Student: The target is the Rho-binding antiterminator from Gammaproteobacteria: MSNILRCDLHDYLEIACLYQYQTTLVLSSGEQYSGVPKTTITKNRDGVKYEVLVVDCEGGQVKEIELLRLKSMHVETPHAKFTDVSFI

The starting minibinder is: SREIRQLVDIINHIASLVRKGIRELAARRAQRLIDLLDDPEMKAMAKEIKELIKDPNKAQSALALLDKLEKKVKAQ

This is the structural model for those sequences.
């Protein structure tokens, strides 16, 4: 098992999935994605488990983003339970 | 070990959500635990916990099984 995102940060992702928030996600690389988080998934690569966020992006593409690559999430949905999360 | 500590943190966080009555988030976190566990017996316990969480009348049963799973994880 790789290092994993701590529970309080993972909660923000699950809440965003549960309420289908419109978000802007920024990766540590500087890459940005705008879309709706759908779920988290645990994947296995060469015997090592890691977790990804499945995002329905603007433009109709589905992206899988490794949780540990996330830098920040900004919630665009009005009246959301939170608006900004830092993962670093 | 780091892996044991991380799994125990998840178990304790599920218990906290169950005590607060936040059942849907608790069930989602129980699914995270199921996916991360390797041991089939522990996976089966986590699956049972998820089902108990979904029933509002079975919160105490879920908490009792979470405590047992935590001890089992620590004993690895």
């Amino acid at each position: 098992m790789s290092n994993i995102l701590r529970c309080d940060l993972h909660d923000y992702l699950e809440i965003a999935c549960l309420y289908q928030y419109q978000t802007t996600l920024v990766l540590s690389s500087g890459e940005q994605y705008s879309g709706v988080p759908k779920t988290t998934i645990t994947k296995n690569r060469d015997g090592v488990k890691y977790e990804v966020l499945v995002v329905d992006c603007e433009g109709g593409q589905v992206k899988e983003i490794e949780l540990l690559r996330l830098k920040s999430m900004h919630v665009e949905t009005p009246h959301a339970k939170f608006t900004d999360v830092s993962f670093i | 070990s780091r892996e044991i500590r991380q799994l125990v943190d998840i178990i304790n966080h599920i218990a906290s959500l169950v005590r607060k009555g936040i059942r849907e988030l608790a069930a989602r976190r129980a699914q995270r635990l199921i996916d991360l566990l390797d041991d089939p017996e522990m996976k089966a316990m986590a699956k049972e916990i998820k089902e108990l969480i979904k029933d509002p009348n079975k919160a105490q049963s879920a908490l009792a099984l979470l405590d047992k799973l935590e001890k089992k994880v620590k004993a690895q």

Every structure and binding outcome we discuss is a computational prediction, not a measurement.

The first variant is R2→K/I10→T, both in the binder's first helix. R2 rests against target N3, and I10 against target C7. How well is it predicted to bind after these swaps?

Tutor: Probably far less well, so the starting design remains the parent. K2 hydrogen-bonds to target N3, but T10 only grazes target C7. A smaller, more polar threonine may cover that cysteine poorly, though this variant cannot separate the swaps.

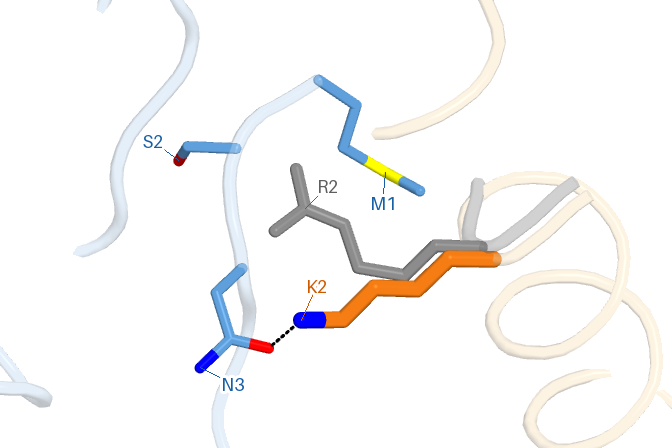
R2→K beside target M1, S2 and N3, with the old side chain gray, the new one orange and target residues blue. Each close-up shows one of several predicted models, with close polar atoms joined by dashes; the text counts only contacts that most of the models share.

Student: In the second helix, R32 hydrogen-bonds to the target's L5 backbone, lies against and hydrogen-bonds to its H10, and forms a salt bridge with its E51. Would R32→M be expected to raise or lower binding?

Tutor: Lower it sharply, most likely. No reliable bound arrangement emerges. Methionine is long but has neither charge nor hydrogen-bond donors, which this polar site appears to need.

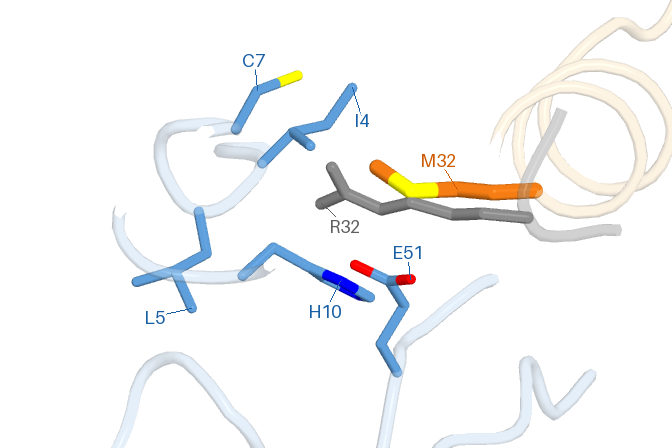
R32→M with target I4, L5, C7, H10 and E51.

Student: What is the impact of R2→K alone, at the position touching target N3?

Tutor: Predicted binding strength decreases, though less than with I10→T alongside, suggesting that threonine added to that loss. K2 hydrogen-bonds to target N3, while binder R29 leaves target C7 and settles against target D11. These changes don't clearly explain the drop.

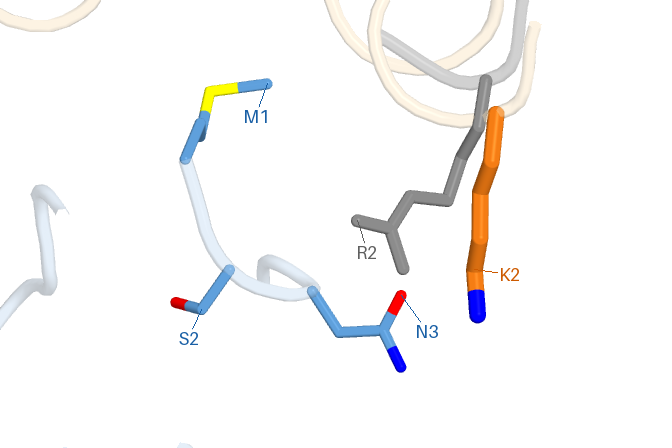
R2→K near target M1, S2 and N3.

Student: Next is I22→E/L25→A. I22 is in a loop without lasting target contact, and L25, in the second helix, lies against target D11. How well is this variant predicted to bind?

Tutor: Probably better, and it becomes the parent. Neither new residue holds a steady contact. Binder R29 now lies against target E14 and binder L36 against target I4, while binder R28 stops packing on target E14 and L18. Removing a greasy leucine from beside a charged aspartate may help, but either swap could be responsible.

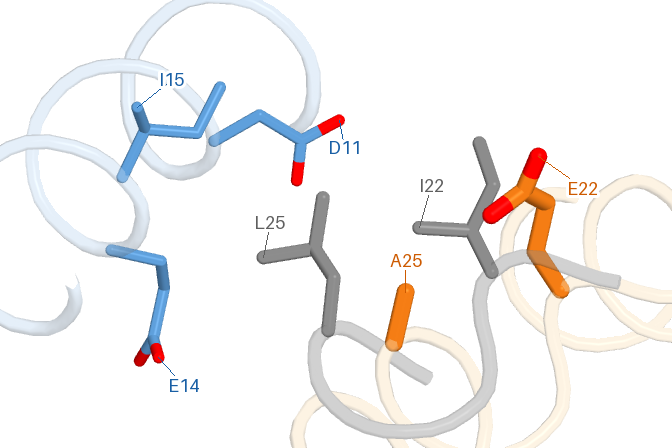
L25→A and I22→E with target D11, E14 and I15.

Student: L36, ending the second helix, nestles against target M1, I4 and E51. The backbone of L37, in the following loop, hydrogen-bonds to target K49. Is L36→V/L37→V predicted to raise or lower binding?

Tutor: Most likely lower it a great deal. V37 keeps the backbone bond, but V36 reaches only target M1. Valine is shorter and less suited to helices, so lost packing at 36 is plausible, although the swaps aren't separated.

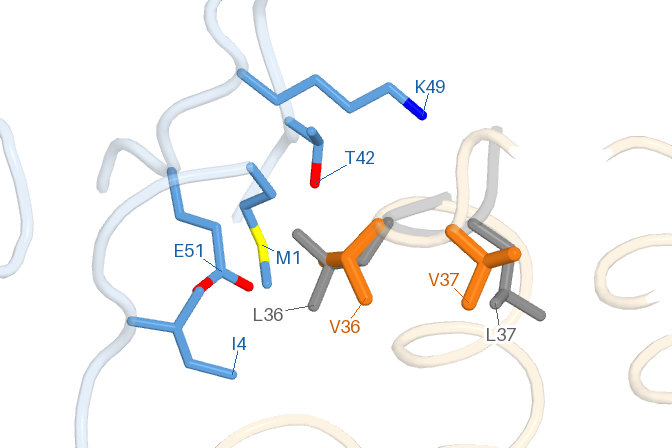
L36→V and L37→V with target M1, I4, T42, K49 and E51.

Student: What does L36→A do by itself, replacing the leucine against target M1, I4 and E51?

Tutor: Computed binding strength falls steeply, and the binder has no dependable placement. Alanine suits a helix, so the likely problem is the missing hydrophobic bulk that bridged those target residues.

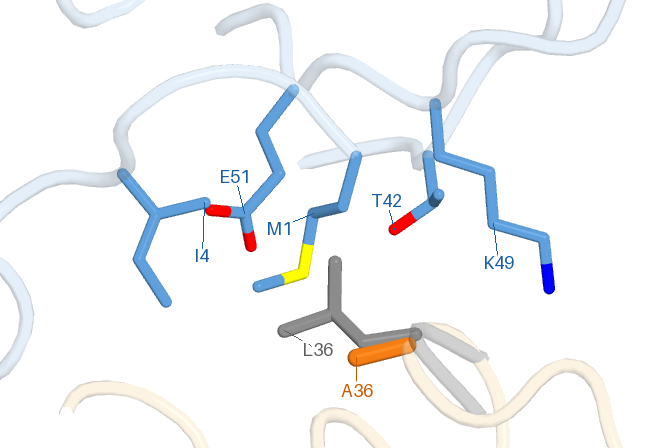
L36→A laid onto the parent's pose, with target M1, I4, T42, K49 and E51.

Student: The parent's A25 makes no lasting contact. How well is it expected to bind after A25→L, with E22 kept?

Tutor: Probably less well. The leucine now meets target I15 and L18, but binder L36 loses target I4 and E51. Bulk at 25 may nudge the helix away from more valuable packing. This suggests that alanine contributed to the earlier gain, and it stays.

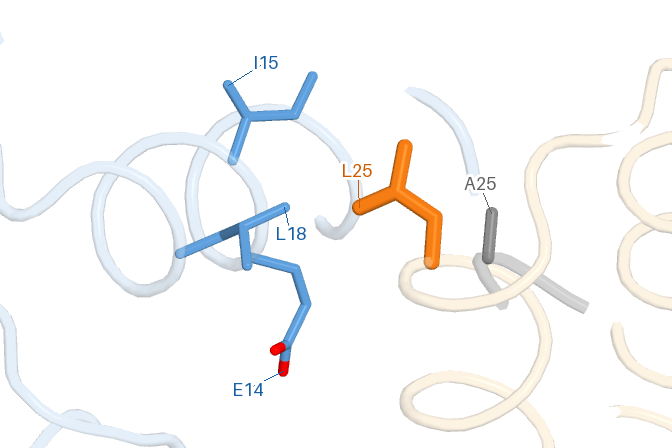
A25→L with target E14, I15 and L18.

Student: In this parent, R2 only brushes target N3. Would R2→N be expected to raise or lower binding?

Tutor: Neither; it would likely leave predicted binding unchanged, and the parent stays. The asparagine hydrogen-bonds to target N3, but such a bond at the interface's edge may be worth little more than one to water.

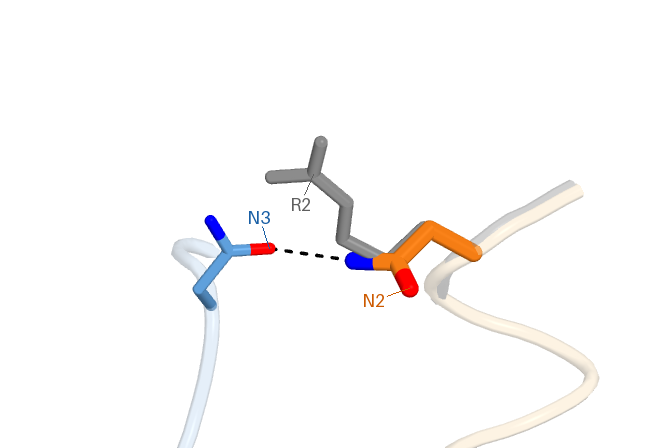
R2→N beside target N3.

Student: In the first helix, E3 touches target M1, while H13 lies against target C7 and D11 and hydrogen-bonds to the latter. What is the impact of E3→M/H13→M?

Tutor: Predicted binding strength drops greatly. M3 merely skims target S2 and I4, and M13 keeps only target C7. Methionine cannot donate histidine's hydrogen bond to the aspartate, a plausible cost, but the swap at 3 may matter too.

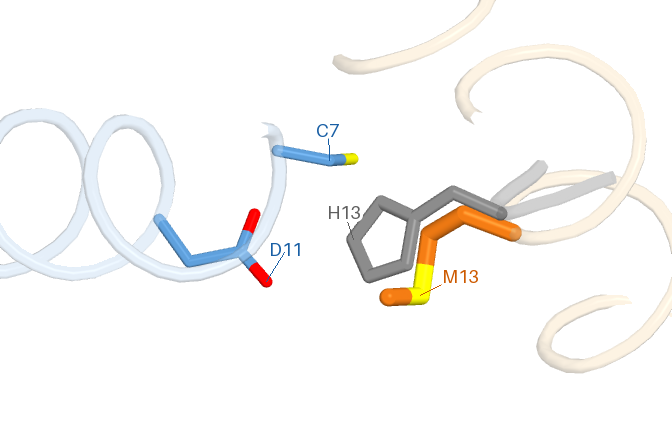
H13→M with target C7 and D11.

Student: R29, in the second helix, forms a salt bridge with target D11 and rests on target E14. How well is the R29→Q variant predicted to bind?

Tutor: Probably about as well, so we keep the parent. Q29 hydrogen-bonds to target H10 and D11. Neutral polar contacts can apparently stand in for the salt bridge here.

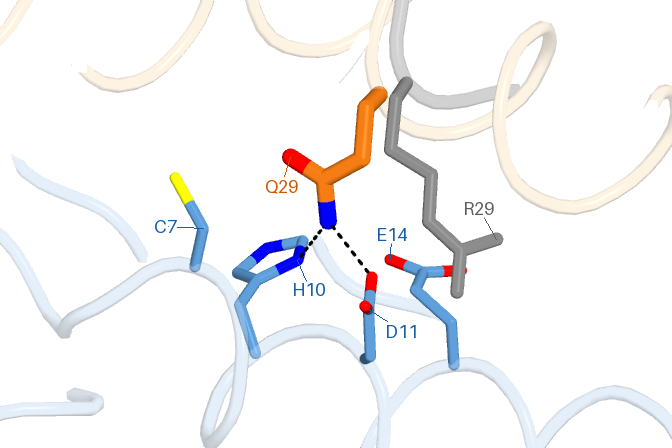
R29→Q with target C7, H10, D11 and E14.

Student: Is R32→L predicted to raise or lower binding? The arginine still links the target's L5 backbone, H10 and E51.

Tutor: A large fall is expected, with no trustworthy docked structure. Like methionine, leucine offers hydrophobic surface where the target seems to require hydrogen-bond donors and a partner for its glutamate.

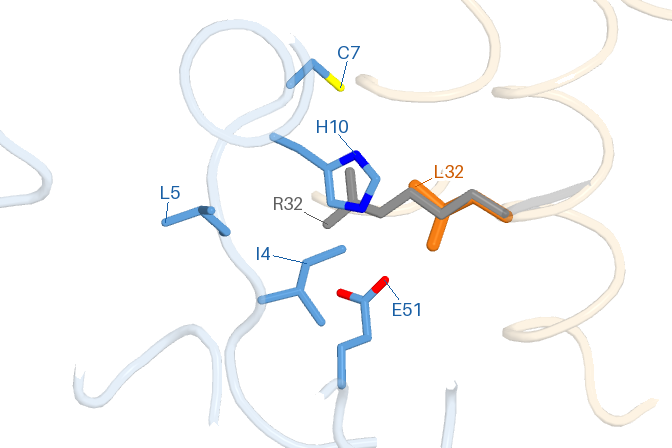
R32→L laid onto the parent's pose, with target I4, L5, C7, H10 and E51.

Student: D35, late in the second helix, touches target T42 and makes a backbone hydrogen bond with target K49. What does D35→E do?

Tutor: Predicted binding strength increases, making this the new parent. E35 keeps those contacts and adds hydrogen bonds to the side chain and backbone of target T42. The extra methylene probably brings the carboxylate within reach of that strand.

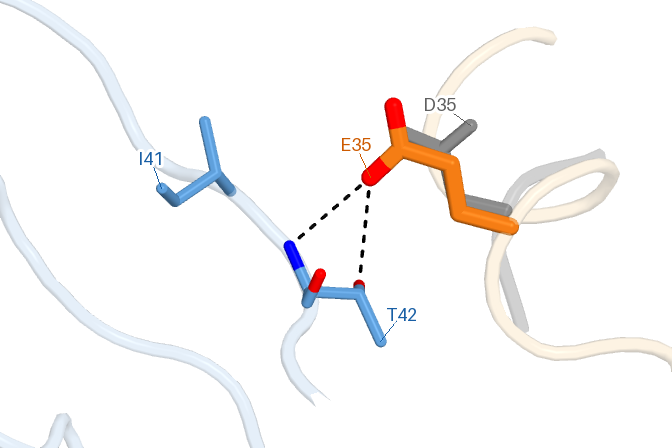
D35→E with target I41 and T42.

Student: Now I10→L/R32→K. I10 covers target I4 and C7, and R32 has its network with target L5, H10 and E51. How well is this expected to bind?

Tutor: Probably much less well; the prediction finds no convincing complex. Lysine keeps the charge but lacks arginine's broad, flat array of donors, and leucine branches differently from isoleucine. Either change could be the cause.

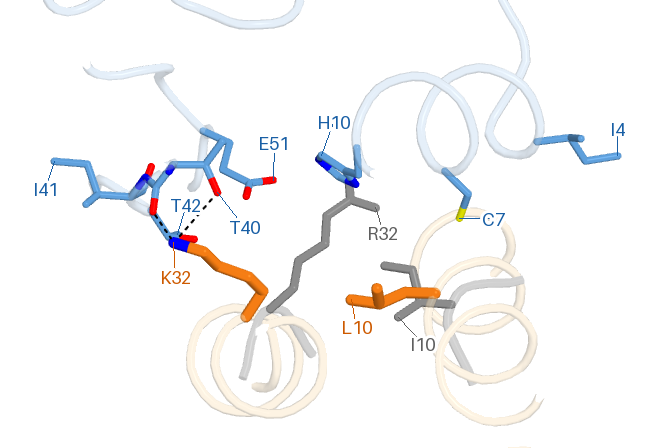
R32→K and I10→L with target I4, C7, H10, T40, I41, T42 and E51.

Student: R2 rests against target N3 in the current parent. Would R2→K be expected to raise or lower binding in this setting?

Tutor: Neither, most likely, and the parent stays. K2 both touches and hydrogen-bonds to target N3. The same swap was unfavorable in the starting design, so its effect seems to depend on the surrounding sequence, for reasons the contacts don't reveal.

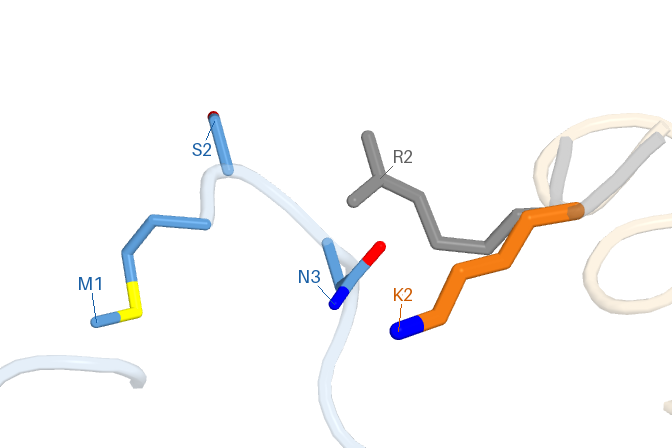
R2→K alongside target M1, S2 and N3.

Student: What is the impact of E3→Y/D9→I in the first helix? E3 lies against target M1, and D9 hardly reaches target C7.

Tutor: Modelled binding strength decreases greatly, with no well-defined binding mode. The modest original contacts don't explain so large a loss. Trading acids for bulkier, more hydrophobic residues may disturb how this helix sits, but neither swap is isolated.

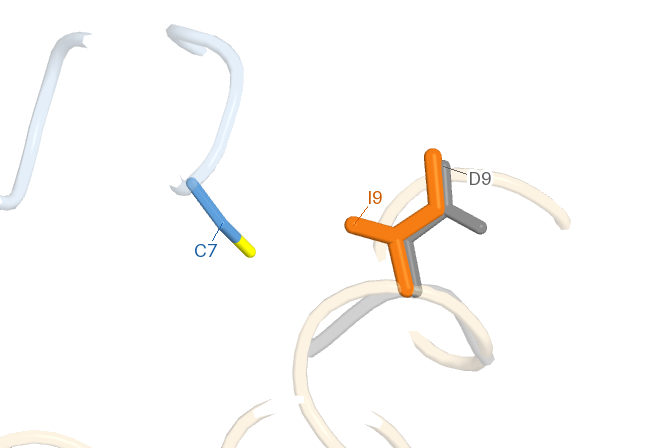
D9→I laid onto the parent's pose, near target C7.

Student: R29 now forms salt bridges with target D11 and E14. L36 packs against target M1, I4 and E51, and its backbone bonds to target K49. How well is the R29→M/L36→I variant predicted to bind?

Tutor: Probably far less well. The binder shifts, neither new residue keeps a steady contact, and the first helix loses its hold on target M1 and the Q6 bond to target N3. Methionine cannot pair with the acids, and isoleucine's branch near the backbone may fit poorly in leucine's place. Both could contribute.

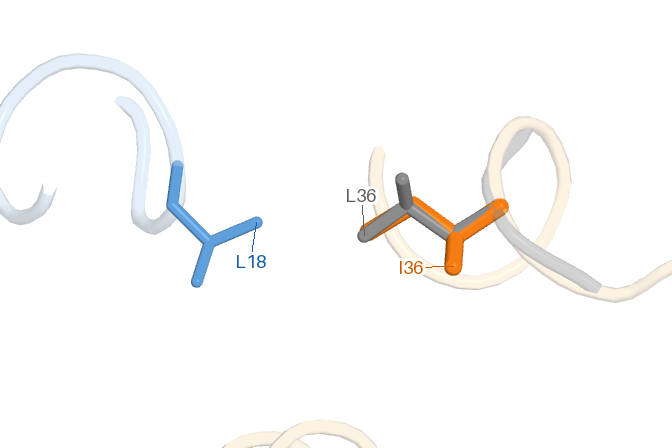
L36→I with target L18, the old binder laid onto the new pose.

Student: In the first helix, Q6 lies against target N3 and I4, hydrogen-bonding to N3 and the I4 backbone. I10 touches target I4 and C7. Is Q6→E/I10→L predicted to raise or lower binding?

Tutor: Lower it substantially, most likely. E6 touches target I4 and R6 without those hydrogen bonds, L10 keeps only target C7, and binder E35 loses its bond to the target's T42 backbone. Glutamate lacks glutamine's amide donor, which may matter, but the leucine could share the blame.

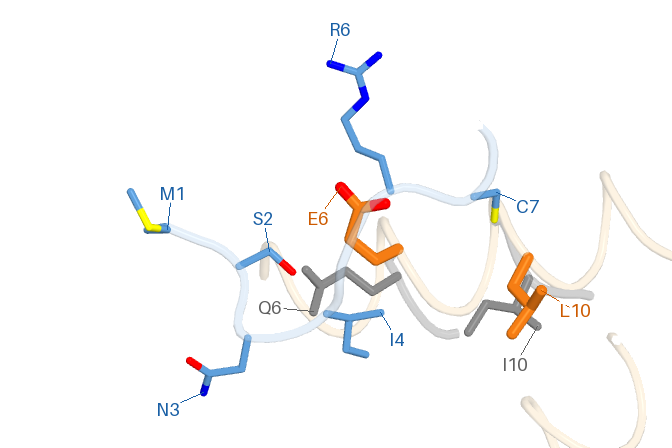
Q6→E and I10→L with target M1, S2, N3, I4, R6 and C7.

Student: What does R2→F do, replacing the arginine against target N3?

Tutor: Predicted binding strength is essentially unaffected, so the parent stays. F2 spreads across target N3, I4 and K49, while binder L7 and L36 lose target M1. The gains and losses may cancel.

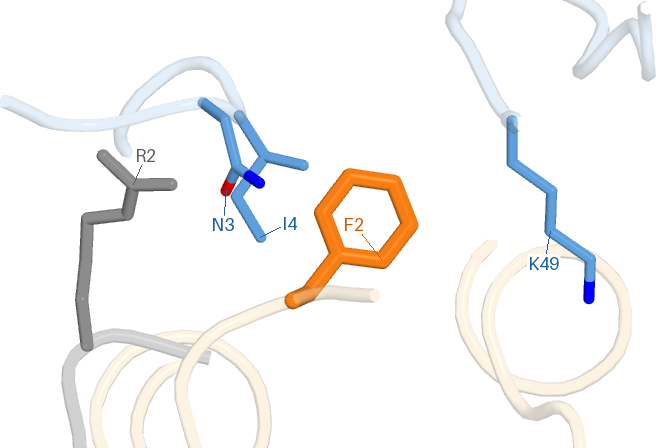
R2→F with target N3, I4 and K49, the old binder laid onto the new pose.

Student: Which design comes out best overall?

Tutor: The one carrying I22→E/L25→A/D35→E. It has a confidently modelled interface and is predicted to bind better than the start: SREIRQLVDIINHIASLVRKGEREAAARRAQRLIELLDDPEMKAMAKEIKELIKDPNKAQSALALLDKLEKKVKAQ

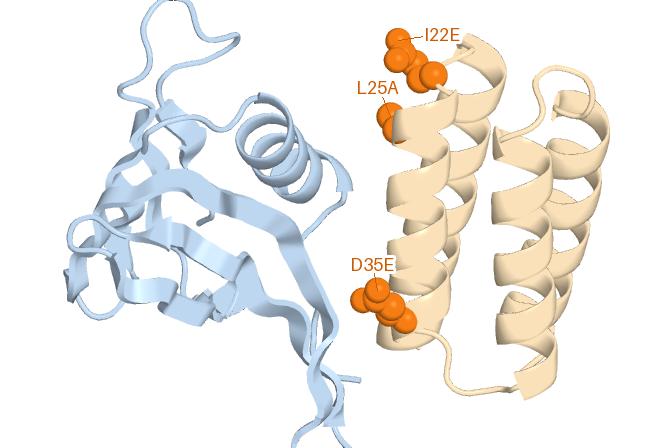
The final complex, with the target pale blue, the binder pale orange and side chains that differ from the start as orange spheres.

Student: What does this target want from a binder?

Tutor: The predictions favor arginine at binder position 32, joining the target's L5 backbone, H10 and E51, and leucine at 36, covering target M1, I4 and E51. Those have the clearest evidence from individual swaps. They also favor glutamate at 35 to reach target T42, and alanine over leucine at 25. Position 29 accepts arginine or glutamine facing target D11, while position 2 is fairly permissive in the later designs.

Along the first helix, the predictions favor keeping Q6 for hydrogen bonds to target N3 and I4, I10 for packing on target I4 and C7, and H13 for target D11, though that evidence comes from paired swaps. They argue against hydrophobic replacements for R32, trimming L36, and adding bulk at 25 just to gain contacts.